# A nanobody at the surface of ribosomal silencing factor RsfS

The target is ribosomal silencing factor RsfS from Bacteroidia: MAIKEKKSETKKLLSKVVSSIQDKKGKDIISIDLSKIDNSITNYFVICSASSTTQADAIYDEIMEKVHVDLNIKPFHREGYENSEWILIDYFDLVVHIFLEDVRNFYKLEDLWADGIIKRYQNVD

The starting binder is a nanobody, numbered sequentially along its chain: QVQLVESGGGLVQAGGSLRLSCAASGSISNIIAMGWYRQAPGKQRELVAAIITGRITMYADSVKGRFTLSRDNAKNTVYLQMNSLKPEDTAVYYCNVVLDGDYWGQGTQVTVSS

Predicted complex (target, then binder):
């Protein structure tokens, strides 16, 4: 019962995050299912690209607002929103990464979970 | 401003172990990510291991089970314990910390002889 309800809440969070990114035209959206790796500390990463710091801020604000308003969920931790080159929103079971496109390519963070189950989401224009 | 100083590199035989340290000279609270990159001659830099949001540790497939990333918050220090070293682990290893800026160590050479 509790495990099934937790998975449902995480799936709602994932869906809300992805739609919020799409609403602000975030690009190259992926999710990485990490739950099989270790029973571990988090279930998902969500990664997207922004073309400018202004867009990265808009994506960040939309996620924070919609997740709060629609799901009544607040982040456990958040960082990087001051310079908006790599913004992290940690919802504990799901971690959002908003990168400037060049910054994403520089760090290659997604190389670390090539074994995770990757889902790609459609860009919305 | 944060300065990073790496240590612990050197020459070791295959199958051996080394422990890399990365000491930060300033406050490193509220980190996006910290970890280690490496670059071998003639190859692109690769991410080896990282701690994300201060709690999620991930490893490249090539080092899983052999390398362990840890930190000591009281000392503002990140460690990379490298066991069962192979010649293909030979590289310059760089510590990286991302918070309100992007900070890199000077690099430390690891050489694994066969």
């Amino acid at each position: 019962m509790a495990i099934k309800e937790k998975k449902s809440e995480t799936k709602k969070l994932l869906s809300k995050v992805v739609s919020s990114i799409q609403d602000k035209k975030g690009k190259d959206i992926i999710s990485i299912d990490l739950s099989k790796i270790d029973n571990s500390i988090t279930n998902y990463f969500v990664i997207c690209s922004a073309s400018s710091t202004t867009q990265a801020d808009a994506i960040y604000d939309e996620i924070m607002e919609k997740v709060h308003v629609d799901l009544n969920i607040k982040p456990f931790h958040r960082e990087g929103y001051e310079n908006s080159e790599w913004i992290l929103i940690d919802y504990f079971d799901l971690v959002v990464h908003i990168f400037l496109e060049d910054v994403r390519n520089f760090y290659k963070l997604e190389d670390l979970w090539a074994d995770g189950i990757i889902k790609r989401y459609q860009n919305v224009d | 401003q944060v300065q990073l100083v790496e240590s612990g590199g050197g020459l070791v035989q295959a199958g051996g172990s080394l422990r890399l340290s990365c000491a930060a000279s300033g406050s490193i609270s509220n980190i996006i990510a910290m970890g280690w990159y490496r670059q071998a001659p003639g190859k692109q830099r690769e991410l080896v291991a990282a701690i994300i949001t201060g709690r999620i540790t991930m490893y490249a497939d090539s080092v899983k089970g052999r390398f362990t990333l840890s930190r000591d918050n009281a000392k503002n220090t990140v460690y990379l314990q490298m066991n069962s070293l192979k010649p293909e682990d030979t590289a310059v290893y760089y510590c990286n910390v991302v918070l309100d800026g992007d900070y890199w160590g000077q690099g430390t050479q690891v050489t694994v002889s066969s």

All structures and binding effects described here are predicted by computer, and none has been measured.

## The binder's loops and the target's strands

Q: What happens with tyrosine in place of binder Ala33, leucine in place of Thr53 and asparagine in place of Asp102?

A: Predicted affinity decreases sharply, and the variant has no reliable binding pose. Originally, Ala33 rests against target Trp86, Thr53 touches target Leu88 and hydrogen-bonds to Asp90, and Asp102 hydrogen-bonds to target Tyr107. Leucine cannot replace threonine's hydroxyl, and tyrosine may crowd Trp86, but the three effects cannot be separated.

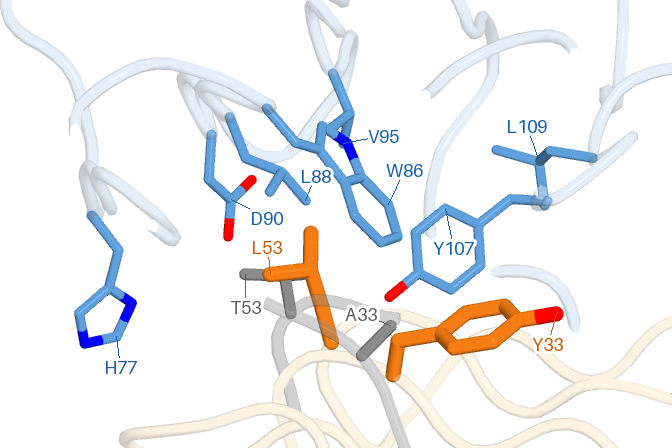
Leucine in place of Thr53 and tyrosine in place of Ala33 near target Trp86, Leu88 and Asp90, with old side chains gray, new ones orange and target residues blue. The close-ups each come from a single predicted structure, whose polar contacts are dashed; some don't hold up in repeat predictions, and the text doesn't count them.

Q: How about serine in place of binder Arg55 and phenylalanine in place of Met58?

A: The pair is predicted to impair binding severely, leaving the placement uncertain. Arg55, in CDR2, forms a salt bridge with target Asp90, lies against Phe92 and hydrogen-bonds to its backbone. Serine has neither that reach nor that charge. Rigid phenylalanine may also fit poorly where flexible Met58 meets target Leu112 and Trp113.

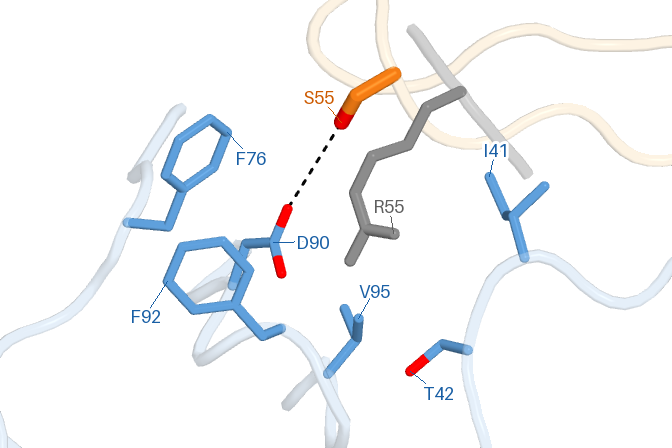
Serine in place of Arg55, with target Asp90 and Phe92.

Q: What does tyrosine in place of binder Arg55 do, together with phenylalanine in place of Ala50?

A: The predicted effect is strongly negative, again without a trustworthy pose. Tyrosine is large but uncharged, so it cannot supply the salt bridge to target Asp90. Ala50 only grazes target Leu112, and there may be no room there for a ring.

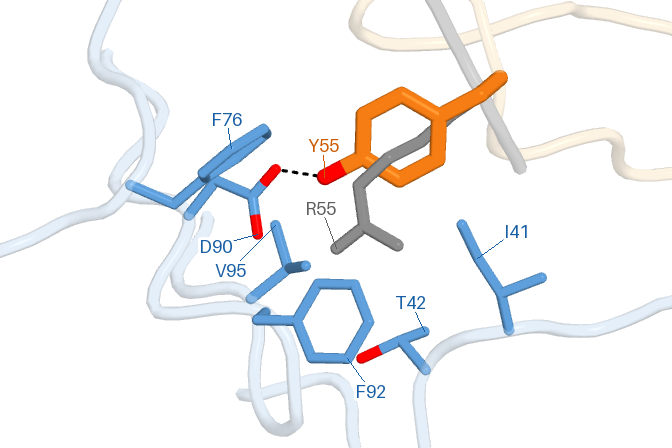
Tyrosine in place of Arg55, with target Asp90 and Phe92.

Q: What comes of tyrosines in place of binder Ile32 and Ile52, with methionine in place of Asp102?

A: This variant is predicted to bind far more weakly, and its orientation is unresolved. Ile32 normally sits against target Glu79, Trp86 and Leu88, and Ile52 against target Phe45 and Leu109. Bulky rings plausibly overfill these sites. Methionine also gives up the hydrogen bond to target Tyr107.

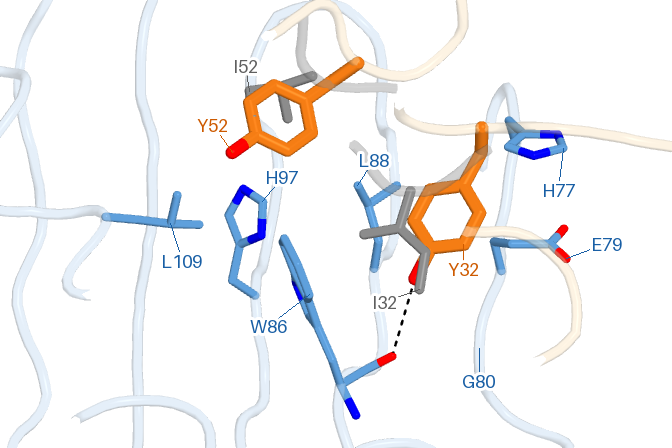
Tyrosines in place of Ile32 and Ile52, near target Glu79, Trp86, Leu88 and Leu109.

Q: What about alanine in place of binder Ile31, serine in place of Thr53 and lysine in place of Arg55?

A: Predicted affinity is about the same, so the starting sequence remains the working design. The binder shifts on the target. Lys55 keeps the salt bridge to target Asp90 but trades Phe92 for Ile41, Thr42 and Val95. Ser53 loses the hydrogen bond to Asp90, and Ala31 loses a faint contact with target Glu79. The retained positive charge may explain why this variant holds up.

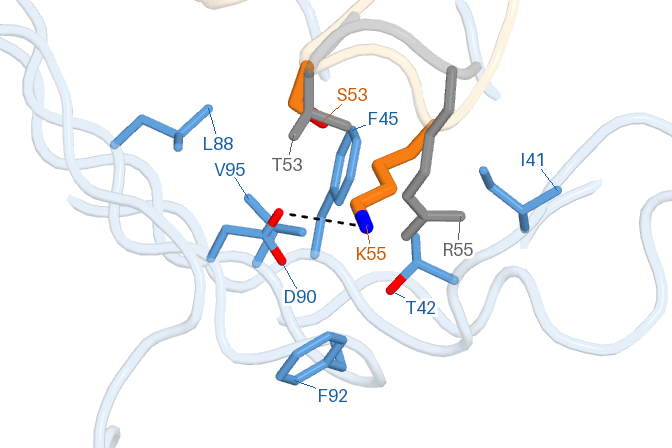
Lysine in place of Arg55 and serine in place of Thr53 near target Ile41, Thr42 and Asp90, with the old binder laid onto the new pose.

## Around target Tyr107, Leu112 and Trp113

Q: What does glycine in place of binder Met58 do alone?

A: It is predicted to strengthen binding, and the variant becomes the working design. Methionine lies against the target's helical Leu112 and Trp113, which glycine only brushes. Binder Ile52 now reaches Trp113, although Leu47 loses target Leu109 and Thr53 fits less closely against target Asp90. Removing the side chain may let CDR2 settle better against Trp113.

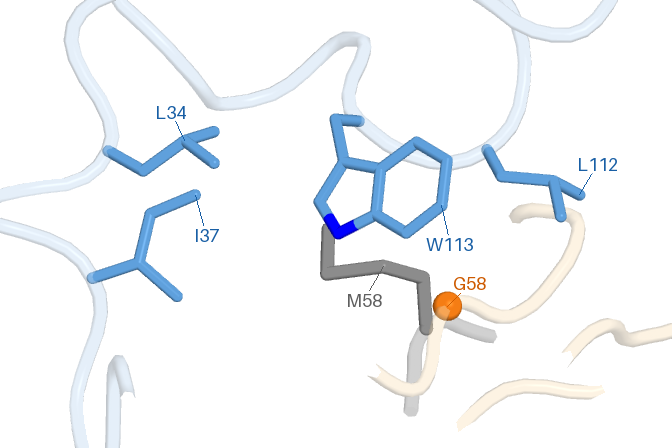
Glycine in place of Met58, with target Leu112 and Trp113.

Q: How does the design respond to alanine in place of binder Ile31, serine in place of Gly54 and alanine in place of Asp102?

A: Predicted affinity increases, and all three edits join the working design. Positions 31 and 54 have no lasting contact before or after, and Ala102 gives up the hydrogen bond to target Tyr107. Elsewhere, binder Asn30 gains a backbone hydrogen bond with target His77, and Thr53 closes up to target Asp90 again. The benefit may be indirect, and no single edit can be credited.

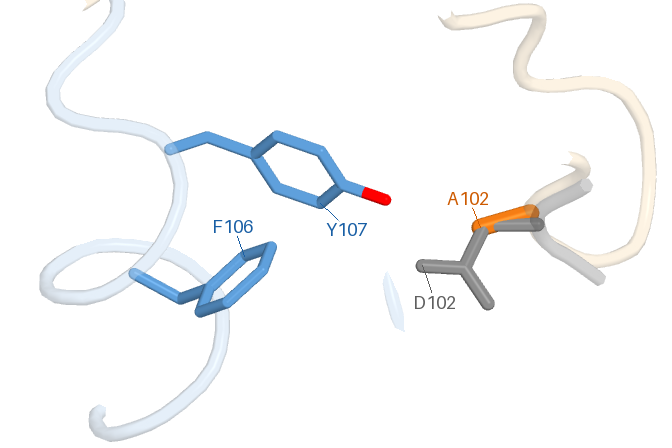
Alanine in place of Asp102, with target Phe106 and Tyr107.

Q: What follows from aspartate in place of binder Ala50 and valine in place of Asp100?

A: A large decrease in predicted affinity follows. Despite nearby negative charges, Asp100 in CDR3 nestles into the target's loop at Gly80, Glu82 and Asn83, hydrogen-bonding to the latter two. Valine keeps only the backbone bond to Asn83. Asp50 meanwhile puts a charge beside target Leu109 and Leu112, which is probably costly too.

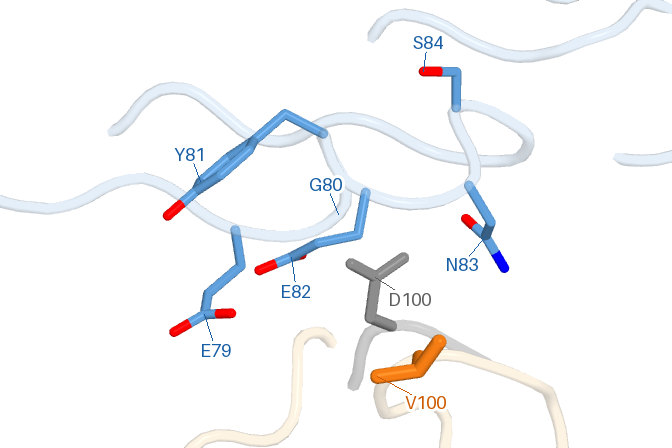
Valine in place of Asp100, with target Gly80, Glu82 and Asn83.

Q: What is the effect of phenylalanine in place of binder Tyr59?

A: The predicted effect is negative. The edit removes only a hydroxyl, and both rings merely skim target Leu112. Farther away, binder Asn30 leaves target His77 and Thr53 loosens against target Asp90. The local contacts do not explain the loss.

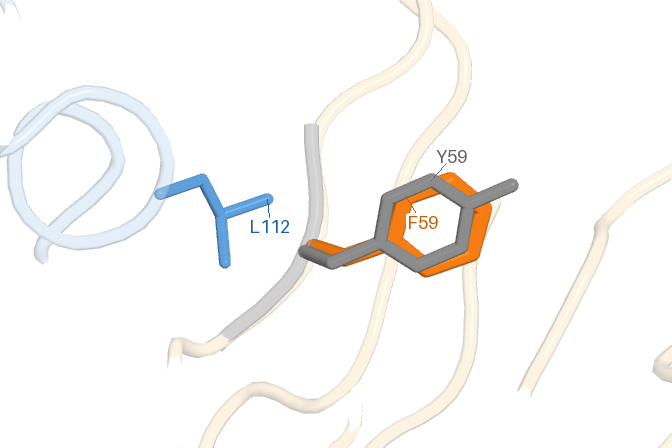
Phenylalanine in place of Tyr59, with target Leu112.

## Around target Phe45 and Trp86

Q: What happens with threonine in place of binder Ile32, leucine in place of Ile52 and arginine in place of Ala102?

A: Together they are predicted to weaken binding greatly. Thr32 keeps isoleucine's partners, Leu52 adds target Trp86, and Arg102 gains a salt bridge with target Glu85. However, binder Asn30 and Thr53 lose their hydrogen bonds to target His77 and Asp90. The new contacts may come at the expense of the overall fit.

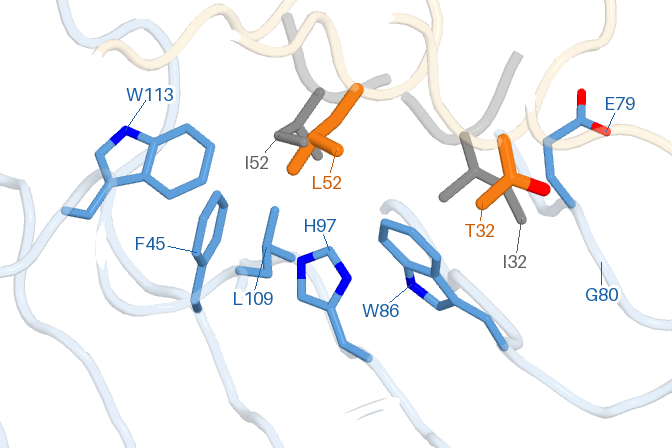
Leucine in place of Ile52 and threonine in place of Ile32, near target Phe45, Trp86 and Leu109.

Q: And threonine in place of binder Ile52, histidine in place of Thr57 and alanine in place of Gly58?

A: Predicted affinity decreases steeply. Smaller, more polar Thr52 keeps target Leu109 and picks up His97, but loses Phe45 and Trp113. His57 makes no lasting contact, while Ala58 restores contact with target Leu112 and Trp113. Poorer coverage of the aromatic rings by position 52 is a plausible cause.

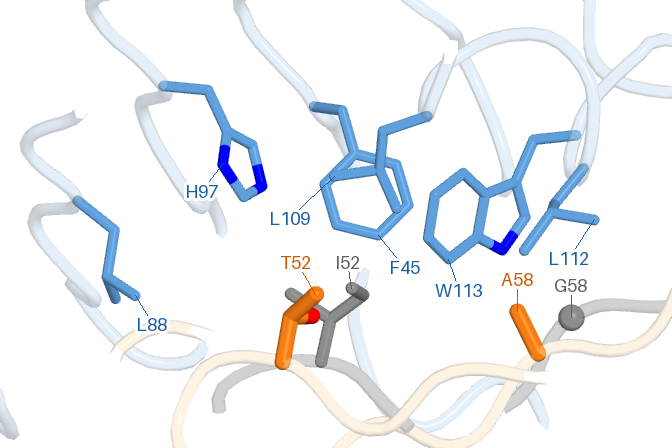
Threonine in place of Ile52 and alanine in place of Gly58, near target Phe45, Leu109, Leu112 and Trp113.

Q: What about valine in place of binder Arg55, tyrosine in place of Ile56 and leucine in place of Gly58?

A: The variant is predicted to bind much more weakly, with no dependable pose. Valine cannot form the salt bridge to target Asp90, tyrosine enlarges a residue already against target Phe45 and Trp113, and leucine refills the space at 58. Any of these could contribute.

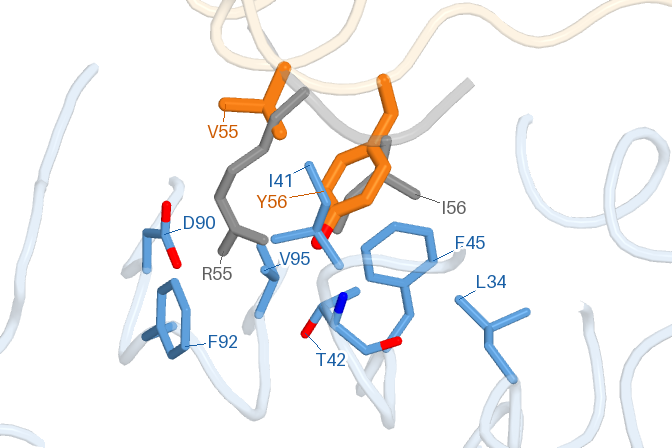
Tyrosine in place of Ile56 and valine in place of Arg55, near target Phe45, Asp90 and Phe92.

Q: What do glutamates in place of binder Asn30 and Val98 do, with leucine in place of Thr57?

A: They are predicted to impair binding substantially. Glu30 leaves target His77 and sits near the like charge of Glu79. Glu98 hydrogen-bonds to target Tyr107, but brings a charge to the spot where valine lies against Trp86 and Tyr107. Leu57, like threonine, hardly reaches target Trp113. Both new charges look poorly placed.

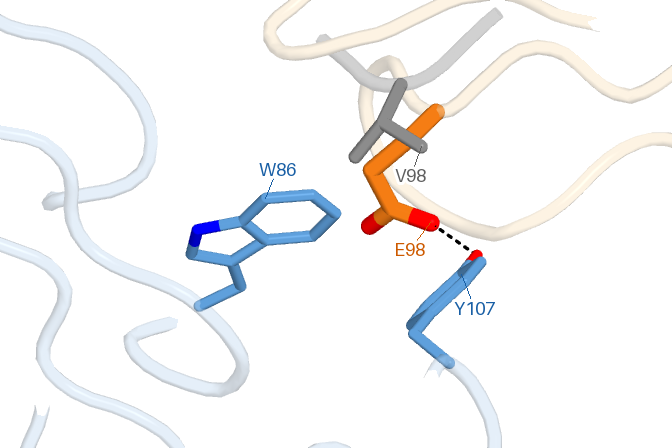
Glutamate in place of Val98, with target Trp86 and Tyr107.

## The target's Glu79 to Asn83 stretch and the aromatic patch

Q: How does aspartate in place of binder Thr57 fare with glutamate in place of Asp100?

A: Predicted affinity decreases. Asp57 gains a backbone hydrogen bond with target Trp113, but Glu100 retains only the backbone bond to target Asn83. Since glutamate keeps the charge, aspartate's shorter length is probably what suits this loop.

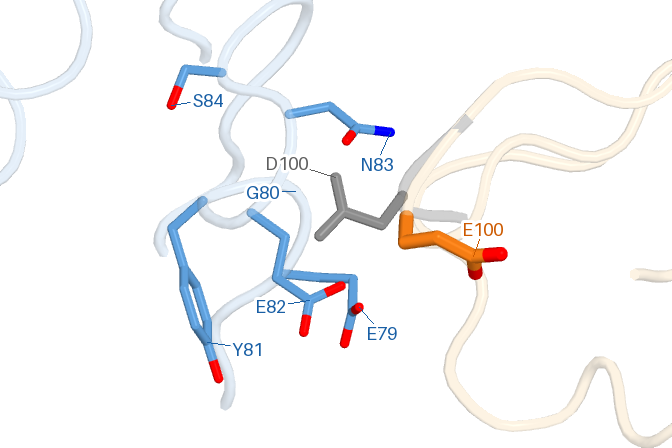
Glutamate in place of Asp100, with target Gly80, Glu82 and Asn83.

Q: What results from methionine in place of binder Ile32 and valine in place of Tyr59?

A: The pair is predicted to weaken binding. Met32 keeps target Glu79, Trp86 and Leu88 and adds Gly80, while Val59 still only skims target Leu112. Binder Asn30 and Thr53 lose their hydrogen bonds to target His77 and Asp90, which may outweigh the added contact.

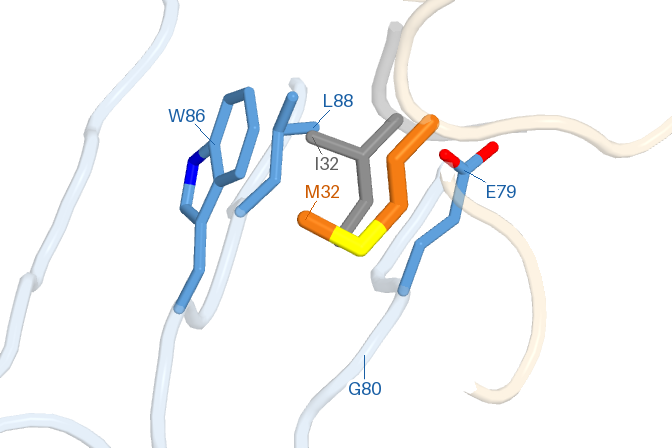
Methionine in place of Ile32, with target Glu79, Gly80, Trp86 and Leu88.

Q: What about leucine in place of binder Ala33 and lysine in place of Leu99?

A: This variant is predicted to bind more tightly and becomes the working design. The partners are unchanged: position 33 lies against target Trp86, and position 99 lightly touches target Glu79 and Gly80. Leucine may cover the tryptophan more fully, and lysine may complement the acidic surroundings, though no salt bridge appears. Neither edit is tested alone.

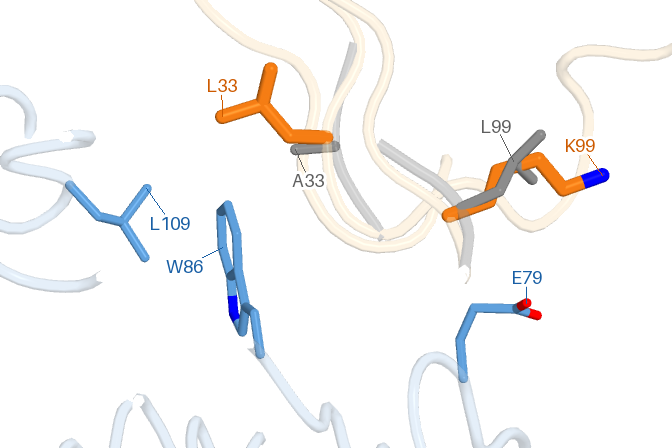
Leucine in place of Ala33 and lysine in place of Leu99, near target Glu79 and Trp86.

Q: What happens with threonine in place of binder Ile56 and phenylalanine in place of Val98?

A: The predicted effect is large and negative. Thr56 keeps target Phe45 and Trp113 but loses Thr42, and Phe98 keeps valine's partners, target Trp86 and Tyr107. New backbone hydrogen bonds form with target Leu112 and Trp113, while those from binder Asn30, Arg45 and Thr53 to the target disappear. The larger ring may push the binder out of register, though Thr56 could share responsibility.

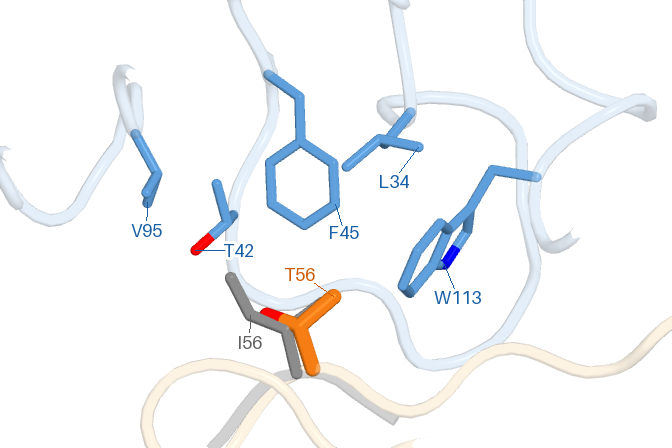
Threonine in place of Ile56, with target Thr42, Phe45 and Trp113.

Q: What does arginine in place of binder Tyr59 do?

A: Predicted affinity is essentially unchanged, and the working design keeps tyrosine. Arginine likewise just grazes target Leu112, while binder Leu47 regains target Leu109. Given the variants with phenylalanine and valine, this position may prefer a polar tip.

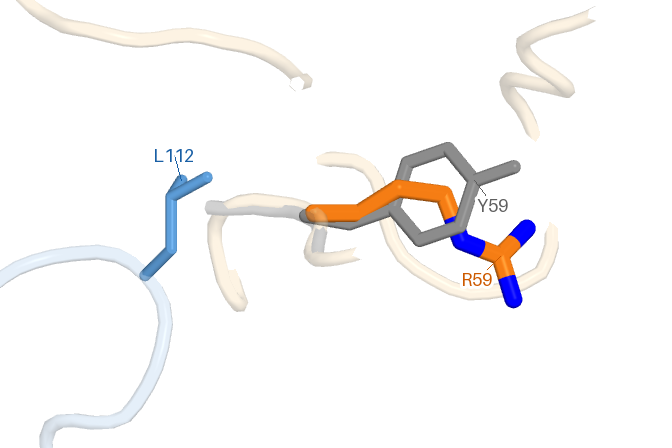
Arginine in place of Tyr59, with target Leu112.

## What the target wants from a binder

The best design carries Ala31, Leu33, Ser54, Gly58, Lys99 and Ala102. It has a confidently modelled interface and is predicted to bind far more tightly than the starting nanobody.

Its sequence is: QVQLVESGGGLVQAGGSLRLSCAASGSISNAILMGWYRQAPGKQRELVAAIITSRITGYADSVKGRFTLSRDNAKNTVYLQMNSLKPEDTAVYYCNVVKDGAYWGQGTQVTVSS

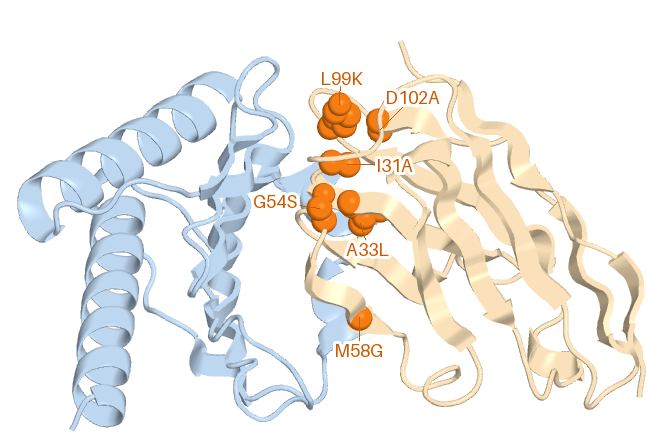
The final complex, with the target pale blue, the binder pale orange and side chains that differ from the start as orange spheres.

The predictions favor medium-sized aliphatic side chains on the target's hydrophobic surface: binder Ile32, Leu33 and Val98 around target Trp86, and binder Ile52 and Ile56 against target Phe45 and Trp113. Position 58 does best as glycine.

Around that core, they favor a positive charge at binder position 55 and threonine at 53, both facing target Asp90. Binder Asp100 suits the target's Glu82 and Asn83, and binder Asn30 meets target His77. The framework also contributes, though it is never edited: binder Tyr37, Arg45 and Trp104 engage target Phe106 and Tyr107, and binder Lys64 pairs with target Asp115.

The predictions argue against aromatic rings at binder positions 32, 33, 50, 52, 56, 58 and 98, acidic residues at 30, 50 and 98, and losing the charge at 55 or the aspartate at 100. Those warnings come from combined edits, so each is tentative. They also favor preserving the overall fit over adding contacts, since several variants gain a contact and still lose predicted affinity.